The target is a DUF6879 domain-containing protein from Actinomycetota.

Target sequence: MRPPQWATKSGRRLNLDEFGTWFLDAWSRTESRFLKLECWQSYREREVTTSQVAHERGDVQEARRLLRQESETERSLYEDVERKGIDYARIRLIQEPLTAYLEYELIAYRIRAAMGETIEIVRCAPSMRLPDDEHFDFLLFDRHTALIHDYGDIGLQSGGWMTQDAAVISSLEKKAVALRQRAVPFEEFMTAV

Starting minibinder sequence: SKMENLVRIAKSLRERLKRDYGGASEDEISEMLVKLLPSLIAFFGGVVSVSDDEVKEIVRRSR

Modelled complex:
Amino acid sequence: MRPPQWATKSGRRLNLDEFGTWFLDAWSRTESRFLKLECWQSYREREVTTSQVAHERGDVQEARRLLRQESETERSLYEDVERKGIDYARIRLIQEPLTAYLEYELIAYRIRAAMGETIEIVRCAPSMRLPDDEHFDFLLFDRHTALIHDYGDIGLQSGGWMTQDAAVISSLEKKAVALRQRAVPFEEFMTAV
Amino acid sequence: SKMENLVRIAKSLRERLKRDYGGASEDEISEMLVKLLPSLIAFFGGVVSVSDDEVKEIVRRSR
């Protein structure tokens, strides 16, 4: 499911390299807020990490060990978030029963949360279709830039769109804020499941 | 080019670090950038690929 036309029609289409460059640029200009909305119950990876390979073969202890190593590179980002006082949240929509991808991802989230990542979980009814026209992946930088992911039909990112259109950003902000009000902290989610 | 865009972005990041660390030397800010830039690239999922030598060059050119 691709994002709806109202969100993308005024945006600039980006390939993967451009998406990454625009992320770095938008982050460099972020003063107070970064939101990451994630709706897919399984993503396809262009390159599967060694931790994910270990998890797929059932070696959960090795997957956890490798995830700790792989996640160390991100420590400077979480330090920058804390230093700047950025209101940061990864907003993750989850349907139960968990997919194999989500089982792996939750192991990674525990490690990242211990390093300082703010992760907020929205539990979604099993009857919901995710993603859909109301729930799709995007990044929001303050109120000045949004990057909307294009995961195509199978959860493999080909690029996305960049928008600085105030009306689009306002609509995306309303969606993210509403979801945050319904979300629980990752630690609370993990104790309840 | 990719390199020219990354140097421009690094200049923006440098300005922010200078504001956040008013007493830091240019060398201290450069050391922070050498760590921060790969961290941001890794966070995005590694689509933008740069070597350690390229990171150092980007940071040097951002001064």

Every structure and binding outcome here is computed, not measured.

The L40F + F44A variant looks like a worse binder in the predictions than the starting design. Both positions lie on the binder's second helix, where Leu40 rests against target Phe23, Leu24 and Trp27, and Phe44 covers target Phe19, Gly20 and Phe23. The variant cannot be placed reliably, so crowding at 40 and lost hydrophobic contact at 44 are only possible explanations.

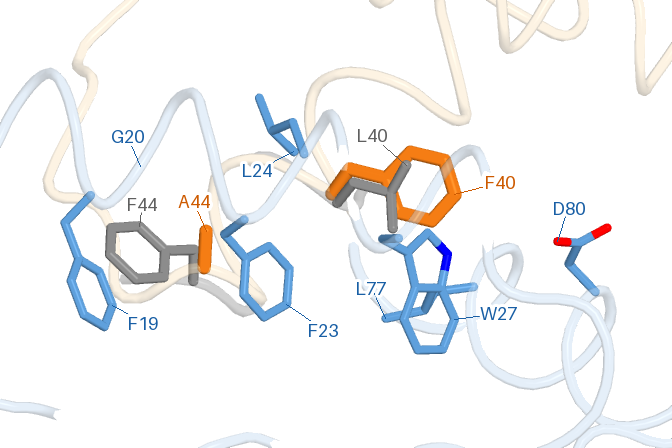
L40F + F44A near target Phe19, Phe23, Leu24 and Trp27, with old side chains gray, new ones orange and target residues blue. Throughout, dashed lines are the polar contacts of just the one model drawn; a bond that most other predictions lack is treated as absent in the text.

The binder bearing S39E is predicted to engage the target far less tightly than the start does. Binder Ser39, on the second helix, hydrogen-bonds to the backbone of target Thr73, Glu74 and Leu77. No dependable pose emerges with glutamate, which is probably too long for such a close approach.

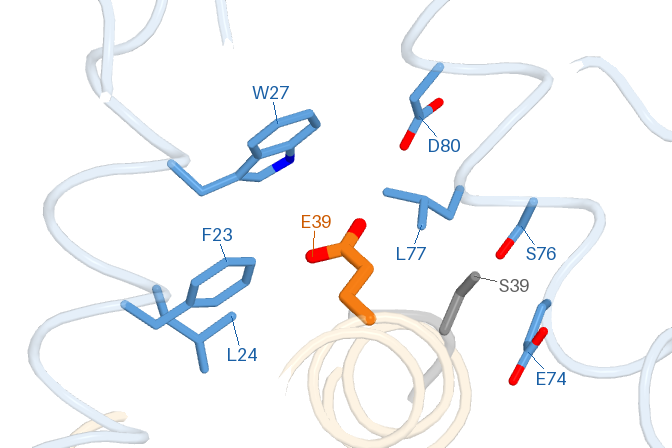
S39E beside target Glu74, Ser76, Leu77 and Asp80.

Predicted binding after S49K is stronger. Ser49, in a binder loop, has no consistent partner, whereas lysine reaches target Glu47 and forms a salt bridge. That charge pair plausibly outweighs the contact lost between binder Ile9 and target Thr21. This variant becomes the current lead.

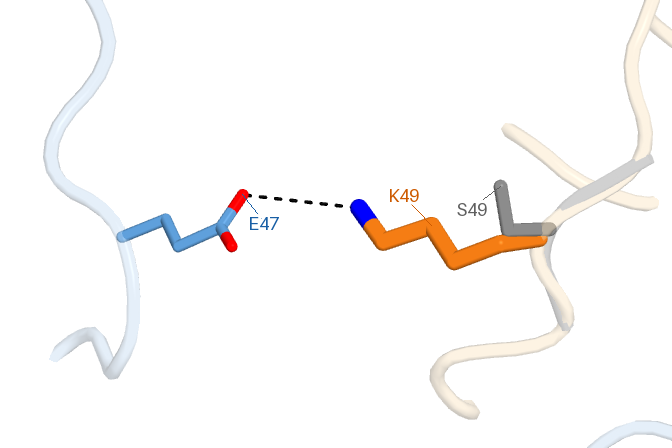
S49K with target Glu47.

L13R versus the current lead gives a large predicted advantage to the lead. Leu13, on the binder's first helix, sits against target Ser28. The arginine variant has no trustworthy pose, but a long, charged side chain may be hard to accommodate where leucine fits.

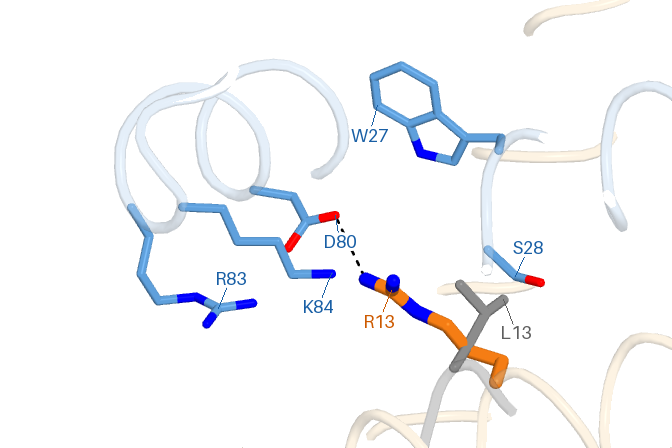
L13R among target Trp27, Ser28, Arg83 and Lys84.

Honestly, the S39I mutant looks like a big step backward in predicted binding. Isoleucine removes the binder's serine hydroxyl and brings branched bulk up to the target backbone around Thr73 to Leu77. Either could hurt, and the modelled complex is too uncertain to separate them.

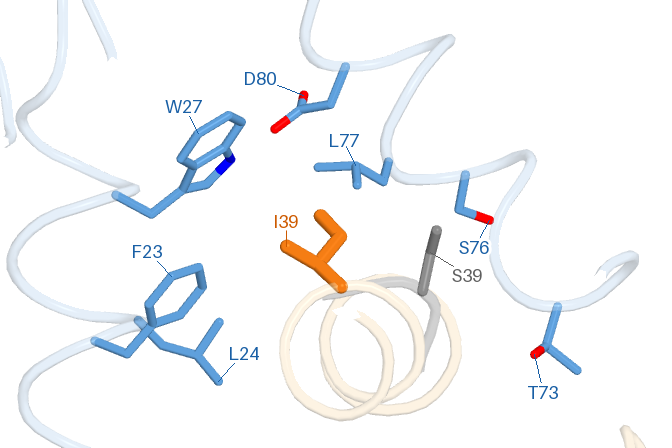
S39I beside target Thr73, Ser76 and Leu77.

Y21F + S39N is predicted to destabilize the complex greatly. The binder's loop residue Tyr21 lies against target Arg83 and hydrogen-bonds to it, and phenylalanine lacks the hydroxyl for that bond. With no reliable pose, neither swap can be singled out, although asparagine is again larger than the serine it replaces.

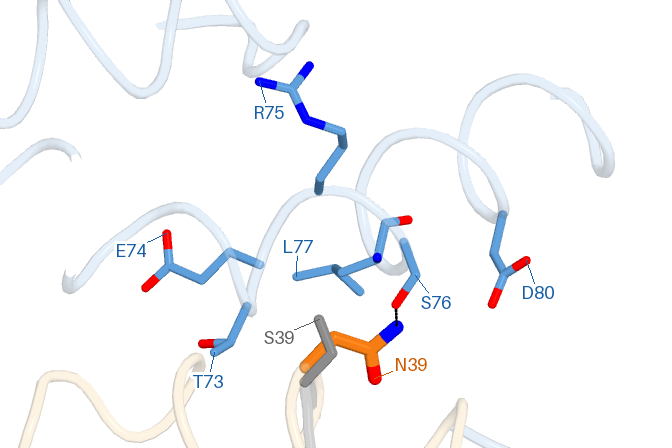
S39N alongside target Thr73, Glu74, Ser76 and Leu77.

The R16Q + L17Y variant looks like a worse binder than the current lead, as modelled. On the binder's first helix, Gln16 replaces an arginine close to the like-charged target Lys84 and hydrogen-bonds to that lysine, while backbone bonding shifts from target Trp27 to Ser28 and Thr30. Binder Tyr17 bonds to target Asp80, which leucine only grazed. However, salt bridges from binder Arg19 to target Glu31 and binder Asp20 to target Lys84 disappear, perhaps costing more than the new bonds return.

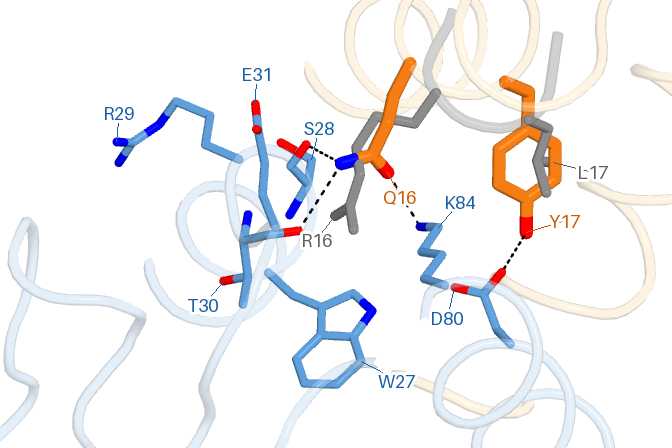
R16Q + L17Y with target Ser28, Thr30, Asp80 and Lys84.

The binder bearing R8Y + L17M is expected to engage the target about as tightly as the current lead, which stays. On the first helix, Tyr8 gives up arginine's salt bridge to target Asp25, and Met17 finds no steady partner. Other polar contacts are lost too, but binder Arg16 gains a salt bridge to target Glu31, which may help compensate.

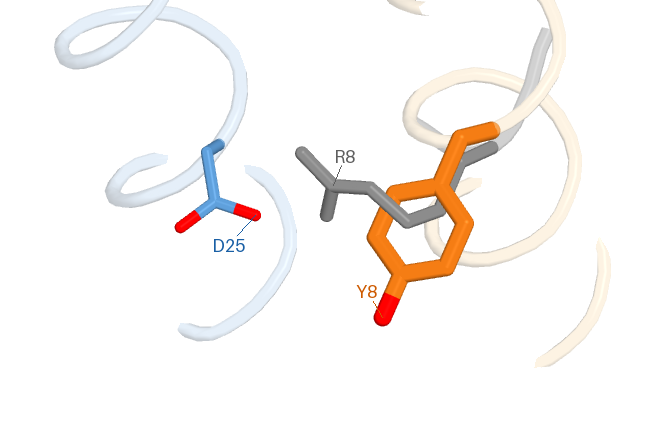
R8Y next to target Asp25.

Computed binding after F44L is much stronger. In the current lead, binder Phe44 contacts only target Phe23, while leucine settles against both Gly20 and Phe23. A smaller hydrophobic side chain may fit the helix surface at this glycine better than a rigid ring does. Contacts elsewhere shift both ways, with binder Ala42 gaining target Thr73 and binder Ile41 leaving target Leu24. The swap is carried forward with S49K.

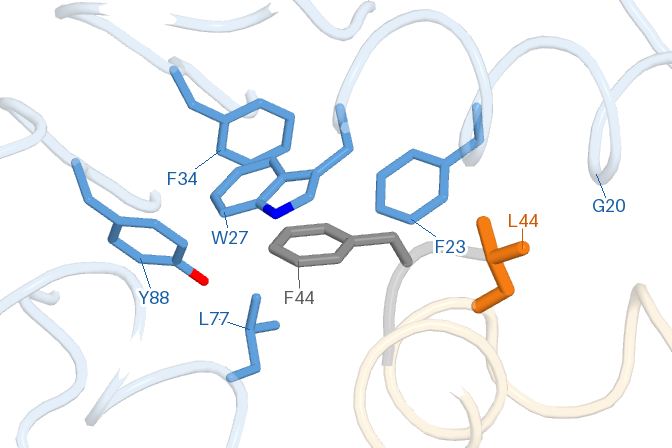
F44L against target Gly20 and Phe23.

Between I9Y + L13S and the current lead, the predictions heavily favor the lead. Binder Ile9 lies across target Thr21, Leu24 and Asp25, and binder Leu13 meets target Ser28. Tyrosine may crowd the first site and serine underfill the second, but there is no convincing pose to check this against.

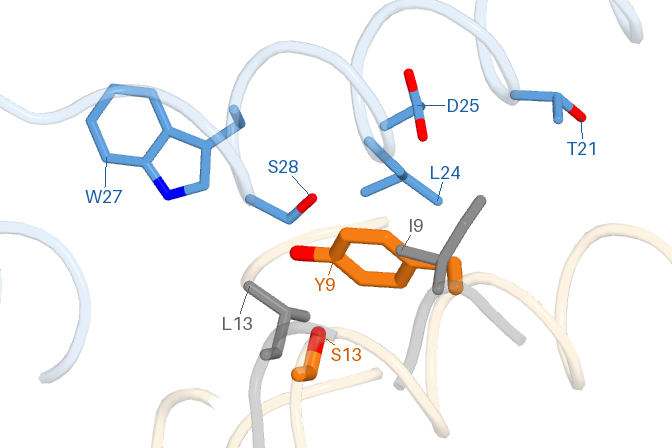
I9Y + L13S facing target Thr21, Leu24, Asp25 and Ser28.

Frankly, the L44H mutant looks like a major setback for predicted affinity. Histidine still touches target Gly20 and Phe23, but it puts a polar ring on a hydrophobic surface. Binder Ser39 also loses its hydrogen bonds to the backbone of target Glu74 and Leu77, suggesting that the disturbance spreads along the second helix.

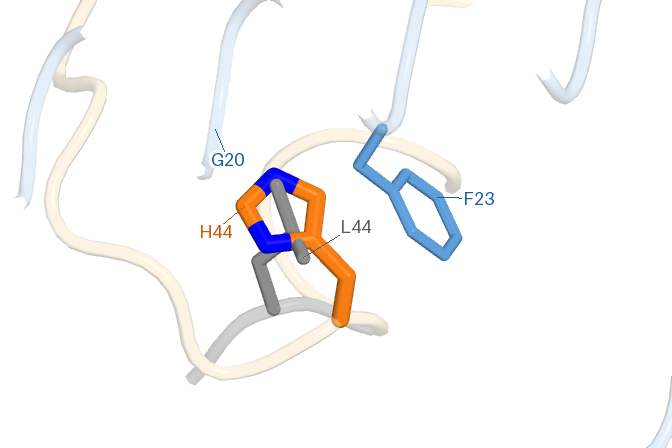
L44H against target Gly20 and Phe23.

The computed outcome of V48L is a much more stable complex. In the binder loop, Val48 touches target Gly20, and the longer leucine keeps that contact while reaching target Leu24, probably burying more hydrophobic surface. Binder Val47 also picks up target Phe19, and binder Lys2 forms a salt bridge with target Asp17. V48L joins the current lead.

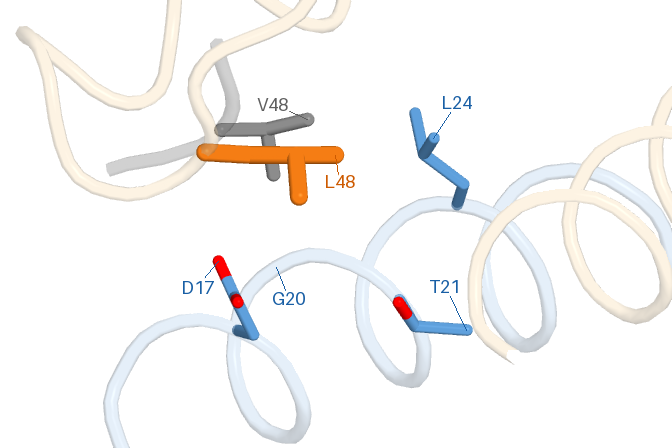
V48L near target Asp17, Gly20 and Leu24.

The R8H + F43A variant looks like neither a better nor a worse binder in the predictions, and is not kept. Binder His8 loses the salt bridge to target Asp25. On the second helix, Phe43 nestles among target Phe23, Phe34, Lys36, Leu77 and Tyr88, a pocket that alanine hardly reaches. Binder Asp20 regains its salt bridge to target Lys84, but the contacts do not really explain why losing so much packing is tolerated.

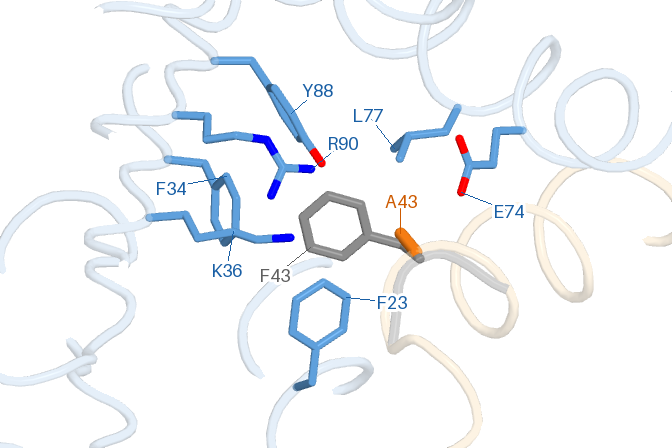
F43A amid target Phe23, Phe34, Lys36, Leu77 and Tyr88.

With R16N, the binder is predicted to hold the target about as tightly as the current lead does. Asparagine keeps the hydrogen bond to the backbone of target Ser28 but loses the one to Thr30 and the salt bridge to Glu31. Removing a positive charge near target Lys84 may offset those losses. The lead retains arginine.

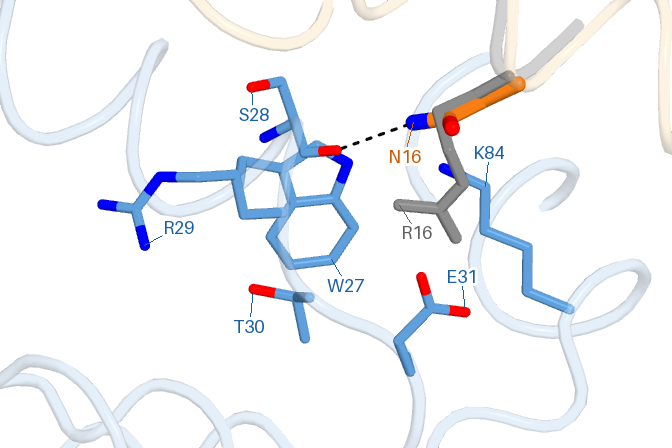
R16N with target Ser28, Thr30, Glu31 and Lys84.

Modelled binding after S12T + P38Q is stronger. On the binder's first helix, threonine's extra methyl group turns a glancing contact with target Ser28 into packing. Binder position 38 only brushes target Thr73 before and after, though replacing proline could relax the second helix, and neighboring Ser39 trades a backbone hydrogen bond from target Glu74 to Ser76. Either swap could be responsible, and both enter the current lead.

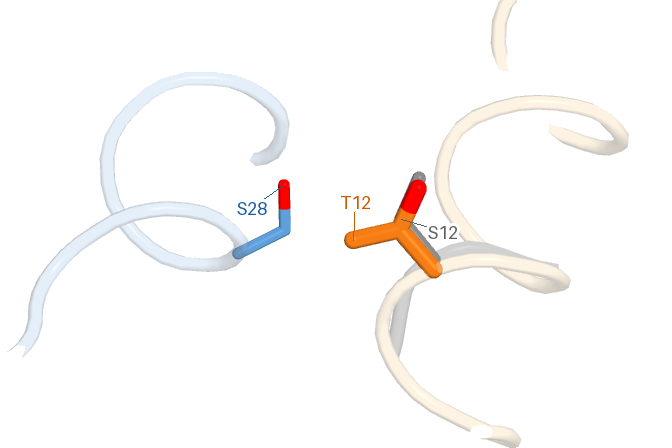
S12T beside target Ser28.

D20Y versus the current lead is a tie in predicted binding, so aspartate stays. At the end of the binder's first helix, tyrosine removes a negative charge near target Asp80 and lies against target Arg83 and Lys84. A backbone hydrogen bond to that arginine is lost, and the effects may cancel.

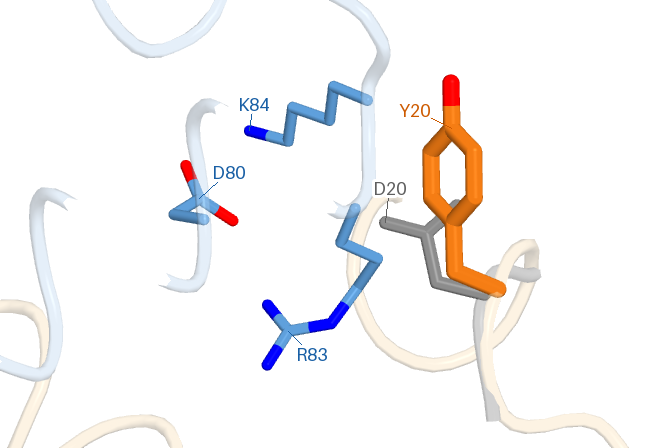
D20Y near target Asp80, Arg83 and Lys84.

The best design overall carries S12T + P38Q + F44L + V48L + S49K and is predicted to bind far better than the start.

Final sequence: SKMENLVRIAKTLRERLKRDYGGASEDEISEMLVKLLQSLIAFLGGVLKVSDDEVKEIVRRSR

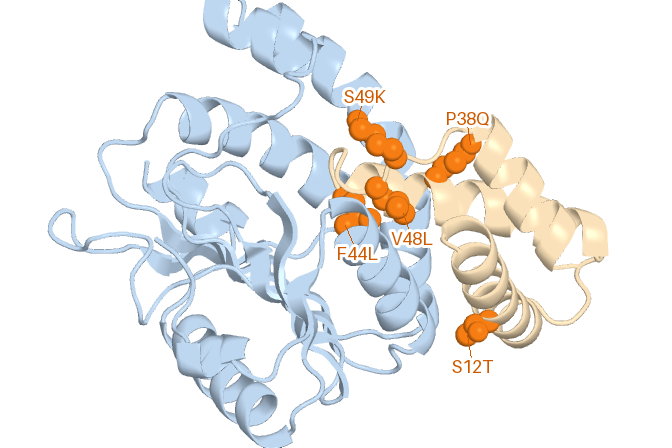
The whole final complex, with the target pale blue, the binder pale orange and side chains that differ from the start as orange spheres.

The predictions favor a binder that covers the target helix around Gly20, Phe23 and Leu24 with well-fitted aliphatic side chains. Leucine does much better than phenylalanine or histidine at binder position 44, and than valine at 48. They also favor serine at binder position 39, small enough to approach the target backbone and able to hydrogen-bond to it. Lysine at 49 helps, although its salt bridge to target Glu47 is absent from the final model, and binder Thr12 and Gln38 help as a pair.

The swaps to avoid, on these predictions, are larger residues at binder position 39, histidine at 44 and arginine in place of Leu13. Binder Ile9, Tyr21 and Leu40 seem worth keeping, though they are changed only alongside other swaps. Binder positions 8, 16, 20 and even 43 appear more forgiving, since each changes in at least one variant with little net effect on predicted binding.